Designing an antibody Fv against a laminin G-like domain

The binder covers a loop-rich surface of a laminin G-like domain from Drosophila melanogaster laminin subunit alpha. Lysines and arginines dot these loops, and a helix and parts of several strands complete the site.

Target sequence: GYRFYGLREQRLQINSLPVKVRRHHDIGISFRTERPNGLLIYAGSKQRDDFIAVYLLDGRVTYEIRVGAQLQAKITTEAELNDGTWHTVEVVRTQRKVSLLIDKLEQPGSVDLNAERSAPVLAVELPIYLGGVNKFLESEVKNLTDFKTEVPYFNGCLKNIKFDAMDLETPPEEFGVVPC

Starting binder: VH: EVQLQESGPSLVKPSQTLSLTCSVTGDSITNLSSSWIRKFPGNKLEYMGYINARGTTNYHPSLKSRISITRDTSKNQYYLQLNSVTTEDTATYYCASSSLEVWGAGTTVTVSS VL: DIVLTQSPATLSVTPGDSVSLSCRASQSVEEDLHWYQQKSHESPRLLIKYTDDLDSGIPSRFSGSGSGTDFTLSINSVETEDFGMYFCQQDEDQNYTFGGGTKLEIK

Predicted starting complex, target first:
């Protein structure tokens, strides 16, 4: 696994995927932390409003997705997960439905992205960021609803990075992380 | 729902600065990105540039020396300035979400003496 | 800039006809090609995004196809409200471009 210390610009970057994230995704990571706040996953767009974000706020995991200017969904866990033990987060979109799973249990609040004919296309761009972002994206991440003042860089360990339930074909690029 | 509305003068004299406002309702512009587009007589559409949720701008190269896109997050408004206008800048001007799925109603600006 | 060439420039049809409008890009835009309708005195209205994704509220007689450089908007059984201008637009590049438009008019 990968050790993060909550340092600015400390992160992993997924720079390639076998398919584009458009109408489906299944992105999973396992994390362990005692800190209440931290960015887990972020993927955005340079020019558009589209993003995927997964983060800890006050110990609770939130999965947030925006598709264009009009469609948003947000799922937050009832449980606090900053208990120093391993938890697996999986964010899943199948067509219109978005879901958050913690330790293989679907969380309440799954959302139907109300598209009448076809699932809306999510126009996010690589890289996918884990644990933090580069300094040029800090303001974009701070503008997420719950990160108003400071990007909380992750402090803890990450492992088992999966896309579509499979390990990455290419390892993520590392910025300042060490082995756990 | 996000909605956009343009406002500004309908007549501008050559060599002056064209200034337009885009008022946004339904969300904070700190969460949004916006683009300006214009439609010339003859139905030609031209993308002018954008301002993203970070406040970063990008302008079409043909306009780069004359254009400015800014915002005021406390008023939830975007602004377009186009300097040194000529009759060739006569067009209907639109603000839109950067995905171009939400458009304002447009405002027609004539540049003439 | 990526040039989008629309053809034909004008298409005259009788209500009930089925038609196809063409948009060709000067380089690949993958699937990042969108279609808009604009009637007189109105704003552009998004019809189809990402080649084939019909926007909410758009009638099923509209469909899109293509990839890379060649794209088609199809209207199955044209209705009187469909007459107007149609534009393609690409956002594969940060400098979005539009096609020159196709005017769909009554014969």
């Amino acid at each position: 696994g990968y050790r993060f210390y909550g340092l600015r610009e400390q992160r992993l970057q997924i720079n390639s995927l076998p398919v584009k994230v458009r109408r489906h995704h299944d992105i999973g990571i396992s994390f362990r932390t005692e800190r209440p706040n931290g960015l887990l996953i972020y993927a955005g767009s340079k020019q558009r409003d589209d993003f995927i974000a997964v983060y800890l706020l006050d110990g609770r995991v939130t999965y947030e997705i925006r598709v264009g200017a009009q469609l948003q969904a947000k799922i937050t866990t009832e449980a606090e997960l900053n208990d120093g033990t391993w938890h697996t987060v999986e964010v899943v979109r199948t067509q219109r439905k978005v879901s958050l799973l913690i330790d293989k249990l679907e969380q309440p609040g799954s959302v139907d992205l109300n598209a009448e004919r076809s699932a809306p296309v999510l126009a996010v761009e690589l890289p996918i960021y884990l644990g933090g972002v580069n300094k040029f994206l800090e303001s974009e991440v701070k503008n997420l609803t719950d990160f108003k003042t400071e990007v909380p860089y992750f402090n803890g360990c990450l492992k088992n990075i999966k896309f579509d339930a499979m390990d990455l074909e290419t390892p993520p690029e590392e910025f300042g992380v060490v082995p756990c | 729902e996000v909605q956009l509305q343009e406002s500004g003068p309908s007549l501008v004299k050559p060599s002056q600065t064209l200034s337009l406002t885009c008022s946004v309702t339904g969300d904070s512009i700190t969460n949004l990105s916006s683009s300006w587009i214009r439609k010339f007589p003859g139905n030609k559409l031209e993308y002018m540039g954008y301002i993203n949720a970070r406040g970063t701008t990008n302008y079409h190269p043909s306009l780069k020396s004359r254009i400015s896109i800014t915002r005021d997050t406390s008023k939830n408004q975007y602004y377009l300035q186009l300097n040194s206008v000529t009759t060739e800048d006569t067009a209907t001007y639109y603000c839109a979400s950067s995905s171009l799925e939400v458009w304002g109603a447009g405002t027609t600006v004539t540049v003439s003496s | 800039d990526i040039v989008l060439t629309q053809s034909p420039a004008t298409l005259s049809v009788t209500p009930g006809d089925s038609v196809s409008l063409s948009c060709r890009a000067s380089q690949s835009v993958e699937e990042d090609l969108h279609w808009y309708q604009q009637k007189s005195h109105e704003s552009p209205r998004l019809l189809i995004k990402y080649t084939d994704d019909l926007d909410s509220g758009i009638p099923s007689r509209f469909s899109g196809s293509g990839s890379g450089t060649d794209f088609t908007l199809s209207i199955n059984s044209v209705e009187t409200e469909d007459f107007g201008m149609y534009f393609c637009q690409q956002d594969e590049d940060q400098n979005y471009t539009f096609g020159g438009g196709t005017k769909l008019e009554i014969k």

Nothing here is measured in a lab: every structure is computed, and each effect is judged from the predicted interface. Binder residues are marked HC (heavy chain) or LC (light chain) and numbered sequentially along each chain; unmarked residues belong to the target. Each candidate is compared with the parent sequence, the best design so far.

1. Q: A quick check on LC D91->E: gain, loss, or wash? A: A predicted loss. This CDR-L3 aspartate forms a salt bridge with R48, whereas the glutamate candidate cannot be placed reliably. The charge is unchanged, so the extra length may be responsible.

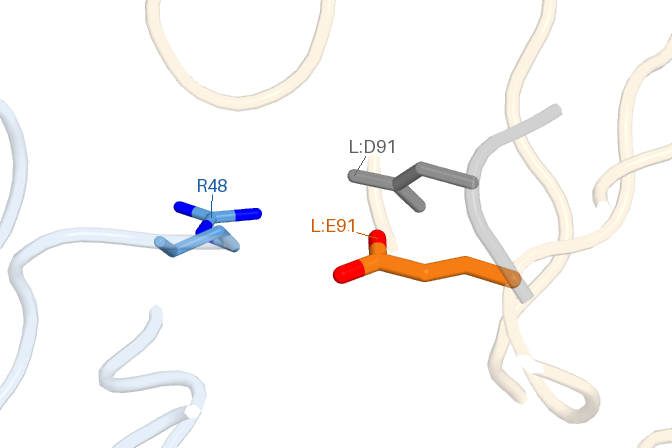
LC D91->E beside R48, with the old side chain gray, the new one orange and target residues blue. These views use one predicted model apiece and draw its polar contacts as dashes; a bond that most other predictions lack is treated as absent in the text.

2. Q: Does LC Y96->W compromise recognition of the target? A: Yes, predicted recognition suffers. The CDR-L3 tyrosine rests against Q47; with tryptophan, no dependable binding arrangement emerges. The larger ring may crowd that loop.

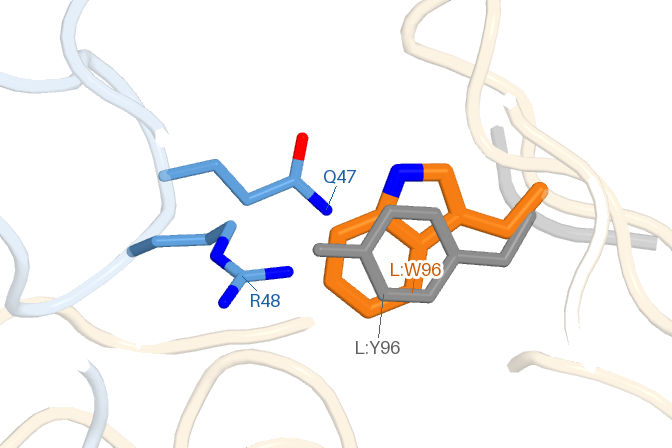
LC Y96->W overlaid on the parent pose, with Q47 and R48.

3. Q: Does LC Y50->T undermine what the parent sequence does well? A: Yes, modelled binding weakens. The CDR-L2 tyrosine hydrogen-bonds to R48 and lies against V121. Threonine is probably too short to do both, though the candidate's placement is uncertain.

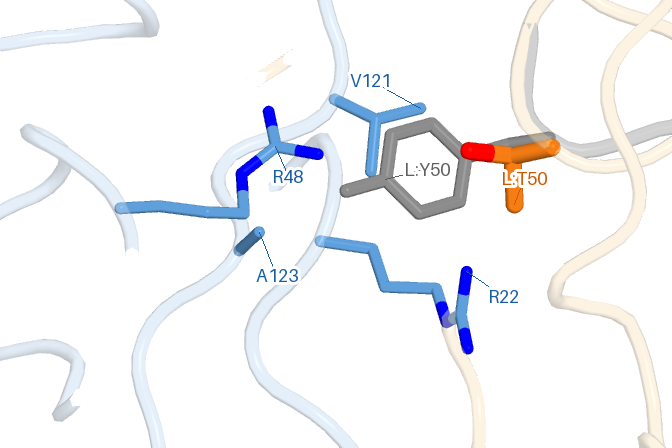
LC Y50->T overlaid on the parent pose, with R22, R48, V121 and A123.

4. Q: Is this binder improved by HC S33->Q? A: It appears not; predicted binding worsens. The CDR-H1 serine hydrogen-bonds to D49 through both backbone and side chain. Glutamine yields no convincing complex, perhaps for lack of room.

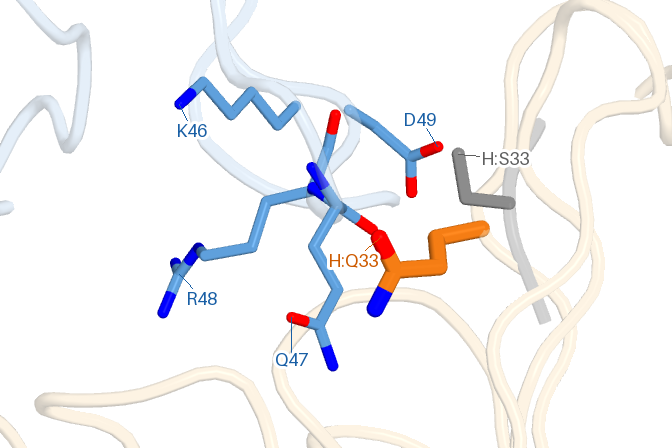
HC S33->Q overlaid on the parent pose, with K46 through D49.

5. Q: Tighter or looser binding after HC S98->M? A: Looser, by prediction. The CDR-H3 serine hydrogen-bonds to the backbone of Q47. Methionine adds bulk and removes the hydroxyl, which may be why the binder finds no settled position.

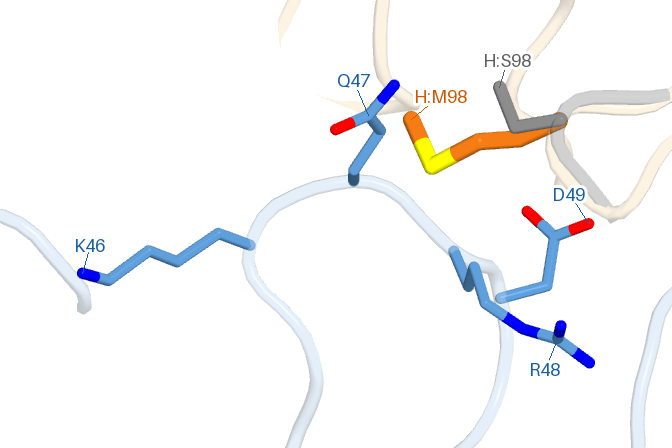
HC S98->M overlaid on the parent pose, with K46 through D49.

6. Q: If the binder carries HC R54->A, does binding get stronger? A: Yes, it is predicted to. The CDR-H2 arginine touches L137 and forms a salt bridge with E140; alanine merely touches E140. Elsewhere, HC E101 gains contact with G68 and a hydrogen bond to the Q70 backbone. Shedding the long side chain may let the binder seat better. This candidate becomes the parent sequence.

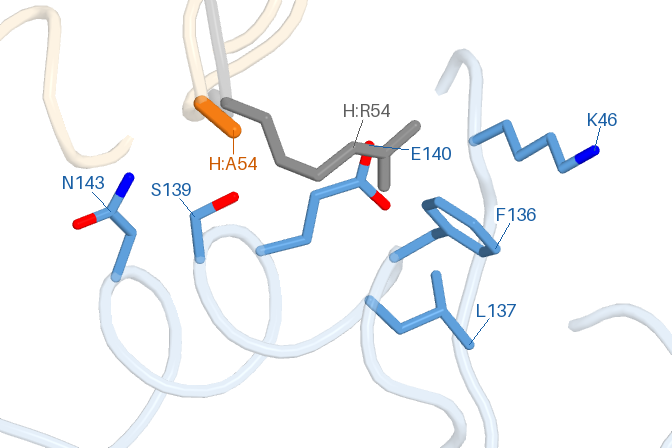
HC R54->A near L137, E140 and N143.

7. Q: Gain, loss, or wash for LC Q94->E? A: A computed gain, and it is carried forward. Both residues hydrogen-bond to Q47 through their CDR-L3 backbone, and HC E101 loses its bond to Q70, so the contacts do not explain the result. Attraction to nearby K46 is one possibility.

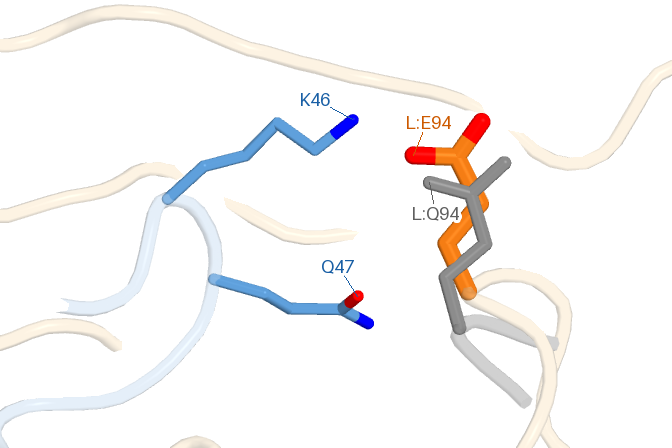
LC Q94->E beside K46 and Q47.

8. Q: Does LC D91->E compromise recognition in the current parent sequence? A: Yes, predicted recognition declines again. Glutamate keeps the salt bridge and packing with R48, but the hydrogen bond from its own backbone disappears. LC Y50 gains contacts with R48, while HC A54 leaves E140. The shorter aspartate seems to fit R48 better.

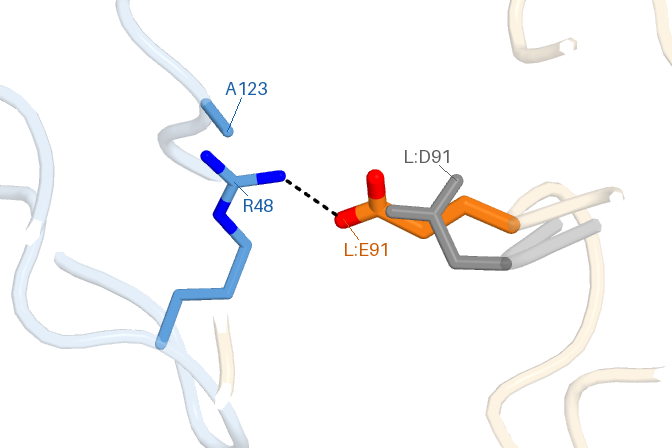
LC D91->E beside R48 and A123.

9. Q: Does HC A53->R undermine the parent sequence's strengths? A: No, it is predicted to build on them. Alanine offers a backbone hydrogen bond to N143. Arginine instead reaches from CDR-H2 to hydrogen-bond with Y42 and the backbones of R48, D49 and D50. It also lies against D49, E140 and L144 and forms a salt bridge with E140.

Nearby, HC T30 and HC N31 settle against the helix, while HC N31 loses its bond to R66 and HC A54 its contact with E140. A long, positive hydrogen-bond donor plausibly suits this acidic spot between loop and helix. The substitution is kept.

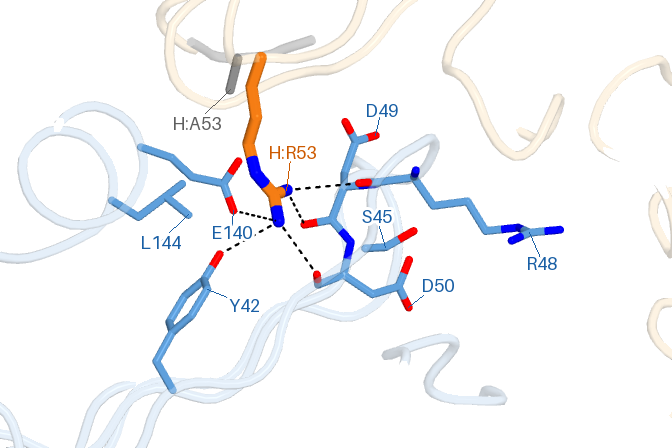
HC A53->R among Y42, R48, D49, D50, E140 and L144.

10. Q: Is binding tighter or looser with HC S98->N? A: Much looser, by prediction. Serine bonds to the Q47 backbone, while asparagine leaves the complex poorly defined. Since polar asparagine and nonpolar methionine both do worse, size is the likelier constraint.

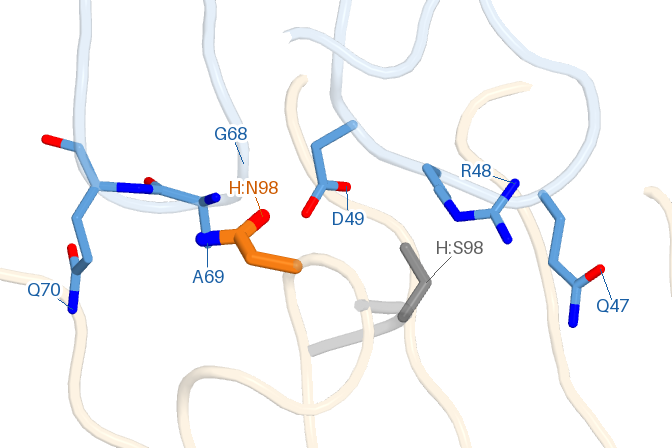
HC S98->N overlaid on the parent pose, with Q47 through D49 and G68 through Q70.

11. Q: Does HC T56->S improve this binder? A: It appears not; predicted binding hardly changes. Neither residue makes lasting contact with the target from this CDR-H2 position, so the methyl group probably matters little. The parent sequence keeps threonine.

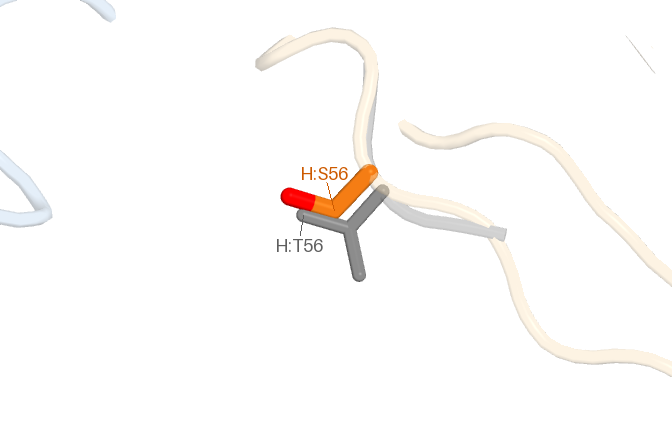
HC T56->S, with no target residue close enough to draw.

12. Q: If the binder carries HC D27->Y, does binding strengthen? A: No, it is expected to weaken. In CDR-H1, tyrosine trades a salt bridge with R66 for packing against it and hydrogen bonds to R66 and Q72. Neighbors gain hydrogen bonds, but packing against N143 and L144 is lost, as is the bond from HC V2 to Q70. The new contacts apparently cannot repay these losses.

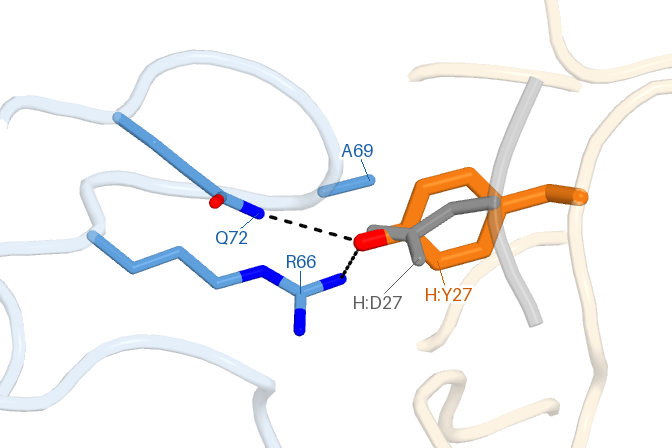
HC D27->Y beside R66, A69 and Q72.

13. Q: A quick check on LC Y50->W: gain, loss, or wash? A: A predicted wash, so tyrosine stays. Tryptophan preserves the packing against R22 and V121 and adds A123, while HC S98 gains a bond to the D49 backbone. Taken with the threonine result, this suggests that either large aromatic ring serves.

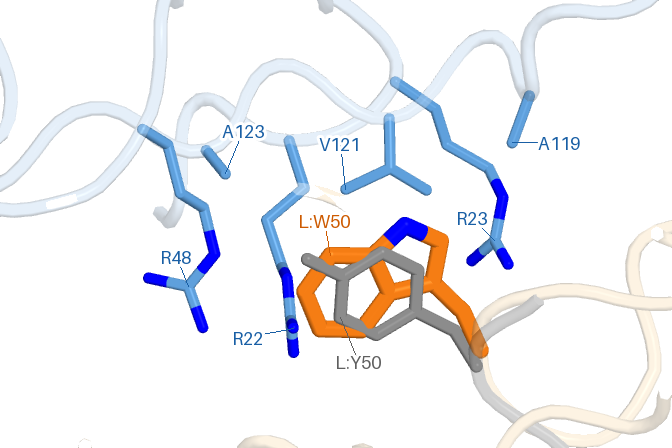
LC Y50->W near R22, R48, V121 and A123.

14. Q: Does LC E94->D compromise recognition? A: Yes, modelled recognition worsens. Aspartate forms a salt bridge with K46 but gives up the backbone hydrogen bond to Q47, although HC S33 gains a bond to that residue's backbone. The bond that glutamine and glutamate both preserve may matter more than a direct charge pair.

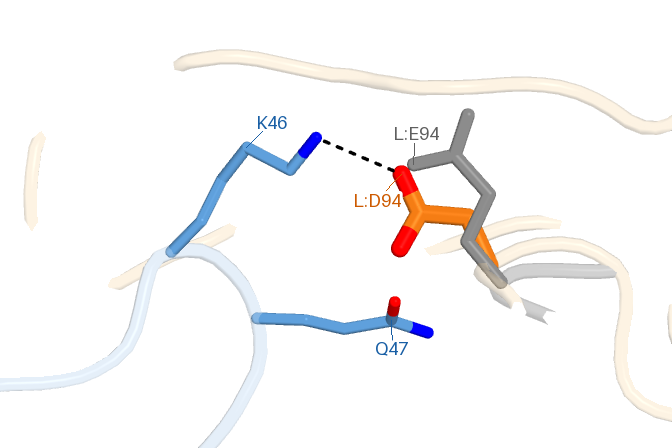
LC E94->D beside K46 and Q47.

15. Q: Does HC E101->F undermine what the parent sequence achieves? A: Yes, predicted binding falls sharply. The CDR-H3 glutamate nestles against G68 and A69 and hydrogen-bonds to the A69 backbone. Phenylalanine's ring cannot make that bond, which may explain why no trustworthy placement emerges.

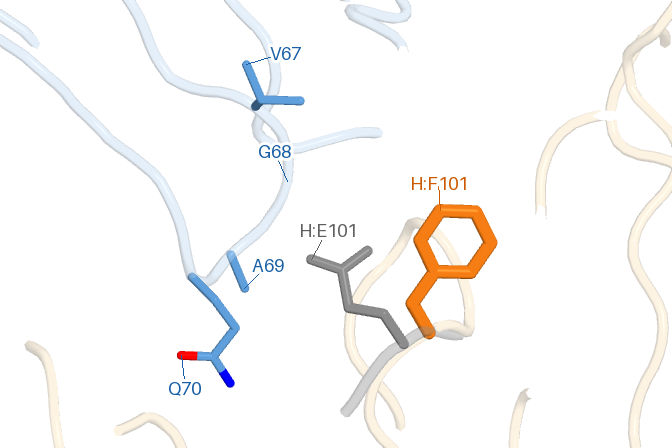
HC E101->F overlaid on the parent pose, with V67 through Q70.

16. Q: Is the binder improved by HC L32->M? A: It appears not; computed binding is far worse. Leucine only grazes D49 and R66, methionine grazes D49, and HC N31 regains its bond to R66. These contacts do not explain the drop; leucine may support the shape of CDR-H1.

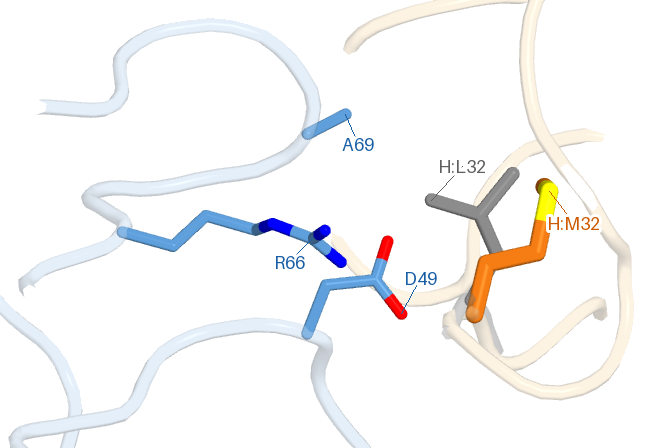
HC L32->M near D49, R66 and A69.

The best design overall is candidate 9, carrying HC A53->R/HC R54->A/LC Q94->E. It is predicted to bind far better than the starting binder, with moderate confidence in its modelled interface.

Final binder: VH: EVQLQESGPSLVKPSQTLSLTCSVTGDSITNLSSSWIRKFPGNKLEYMGYINRAGTTNYHPSLKSRISITRDTSKNQYYLQLNSVTTEDTATYYCASSSLEVWGAGTTVTVSS VL: DIVLTQSPATLSVTPGDSVSLSCRASQSVEEDLHWYQQKSHESPRLLIKYTDDLDSGIPSRFSGSGSGTDFTLSINSVETEDFGMYFCQQDEDENYTFGGGTKLEIK

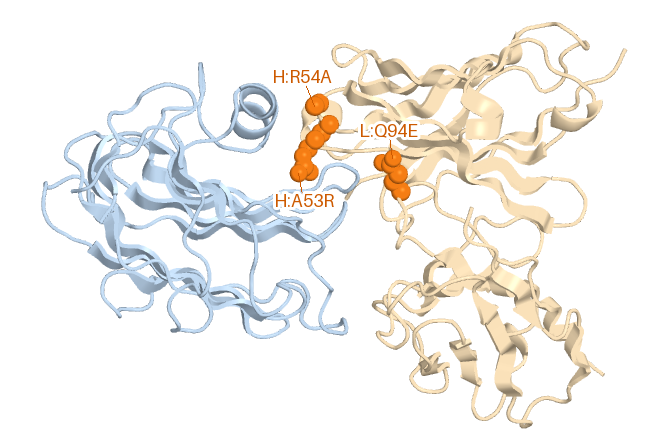
The final complex, target pale blue and binder pale orange, with side chains that differ from the start as orange spheres.

What does this target want from a binder? The predictions favor a close fit around the loop from K46 to D50: small serines at HC 33 and HC 98, tyrosine at LC 96 against Q47, aspartate at LC 91 against R48, and glutamate at LC 94. They favor arginine at HC 53, linking that loop to the E140 helix, with alanine beside it at HC 54. Around this center, they prefer aspartate at HC 27 facing R66, glutamate at HC 101 against G68 and A69, a large aromatic at LC 50 over V121, and leucine retained at HC 32.

The predictions discourage enlarging the residues that hug Q47 and D49 at HC 33, HC 98 and LC 96, replacing the contacting HC acids with aromatics, and treating aspartate and glutamate as interchangeable. An added salt bridge or extra contact does not by itself promise better predicted binding.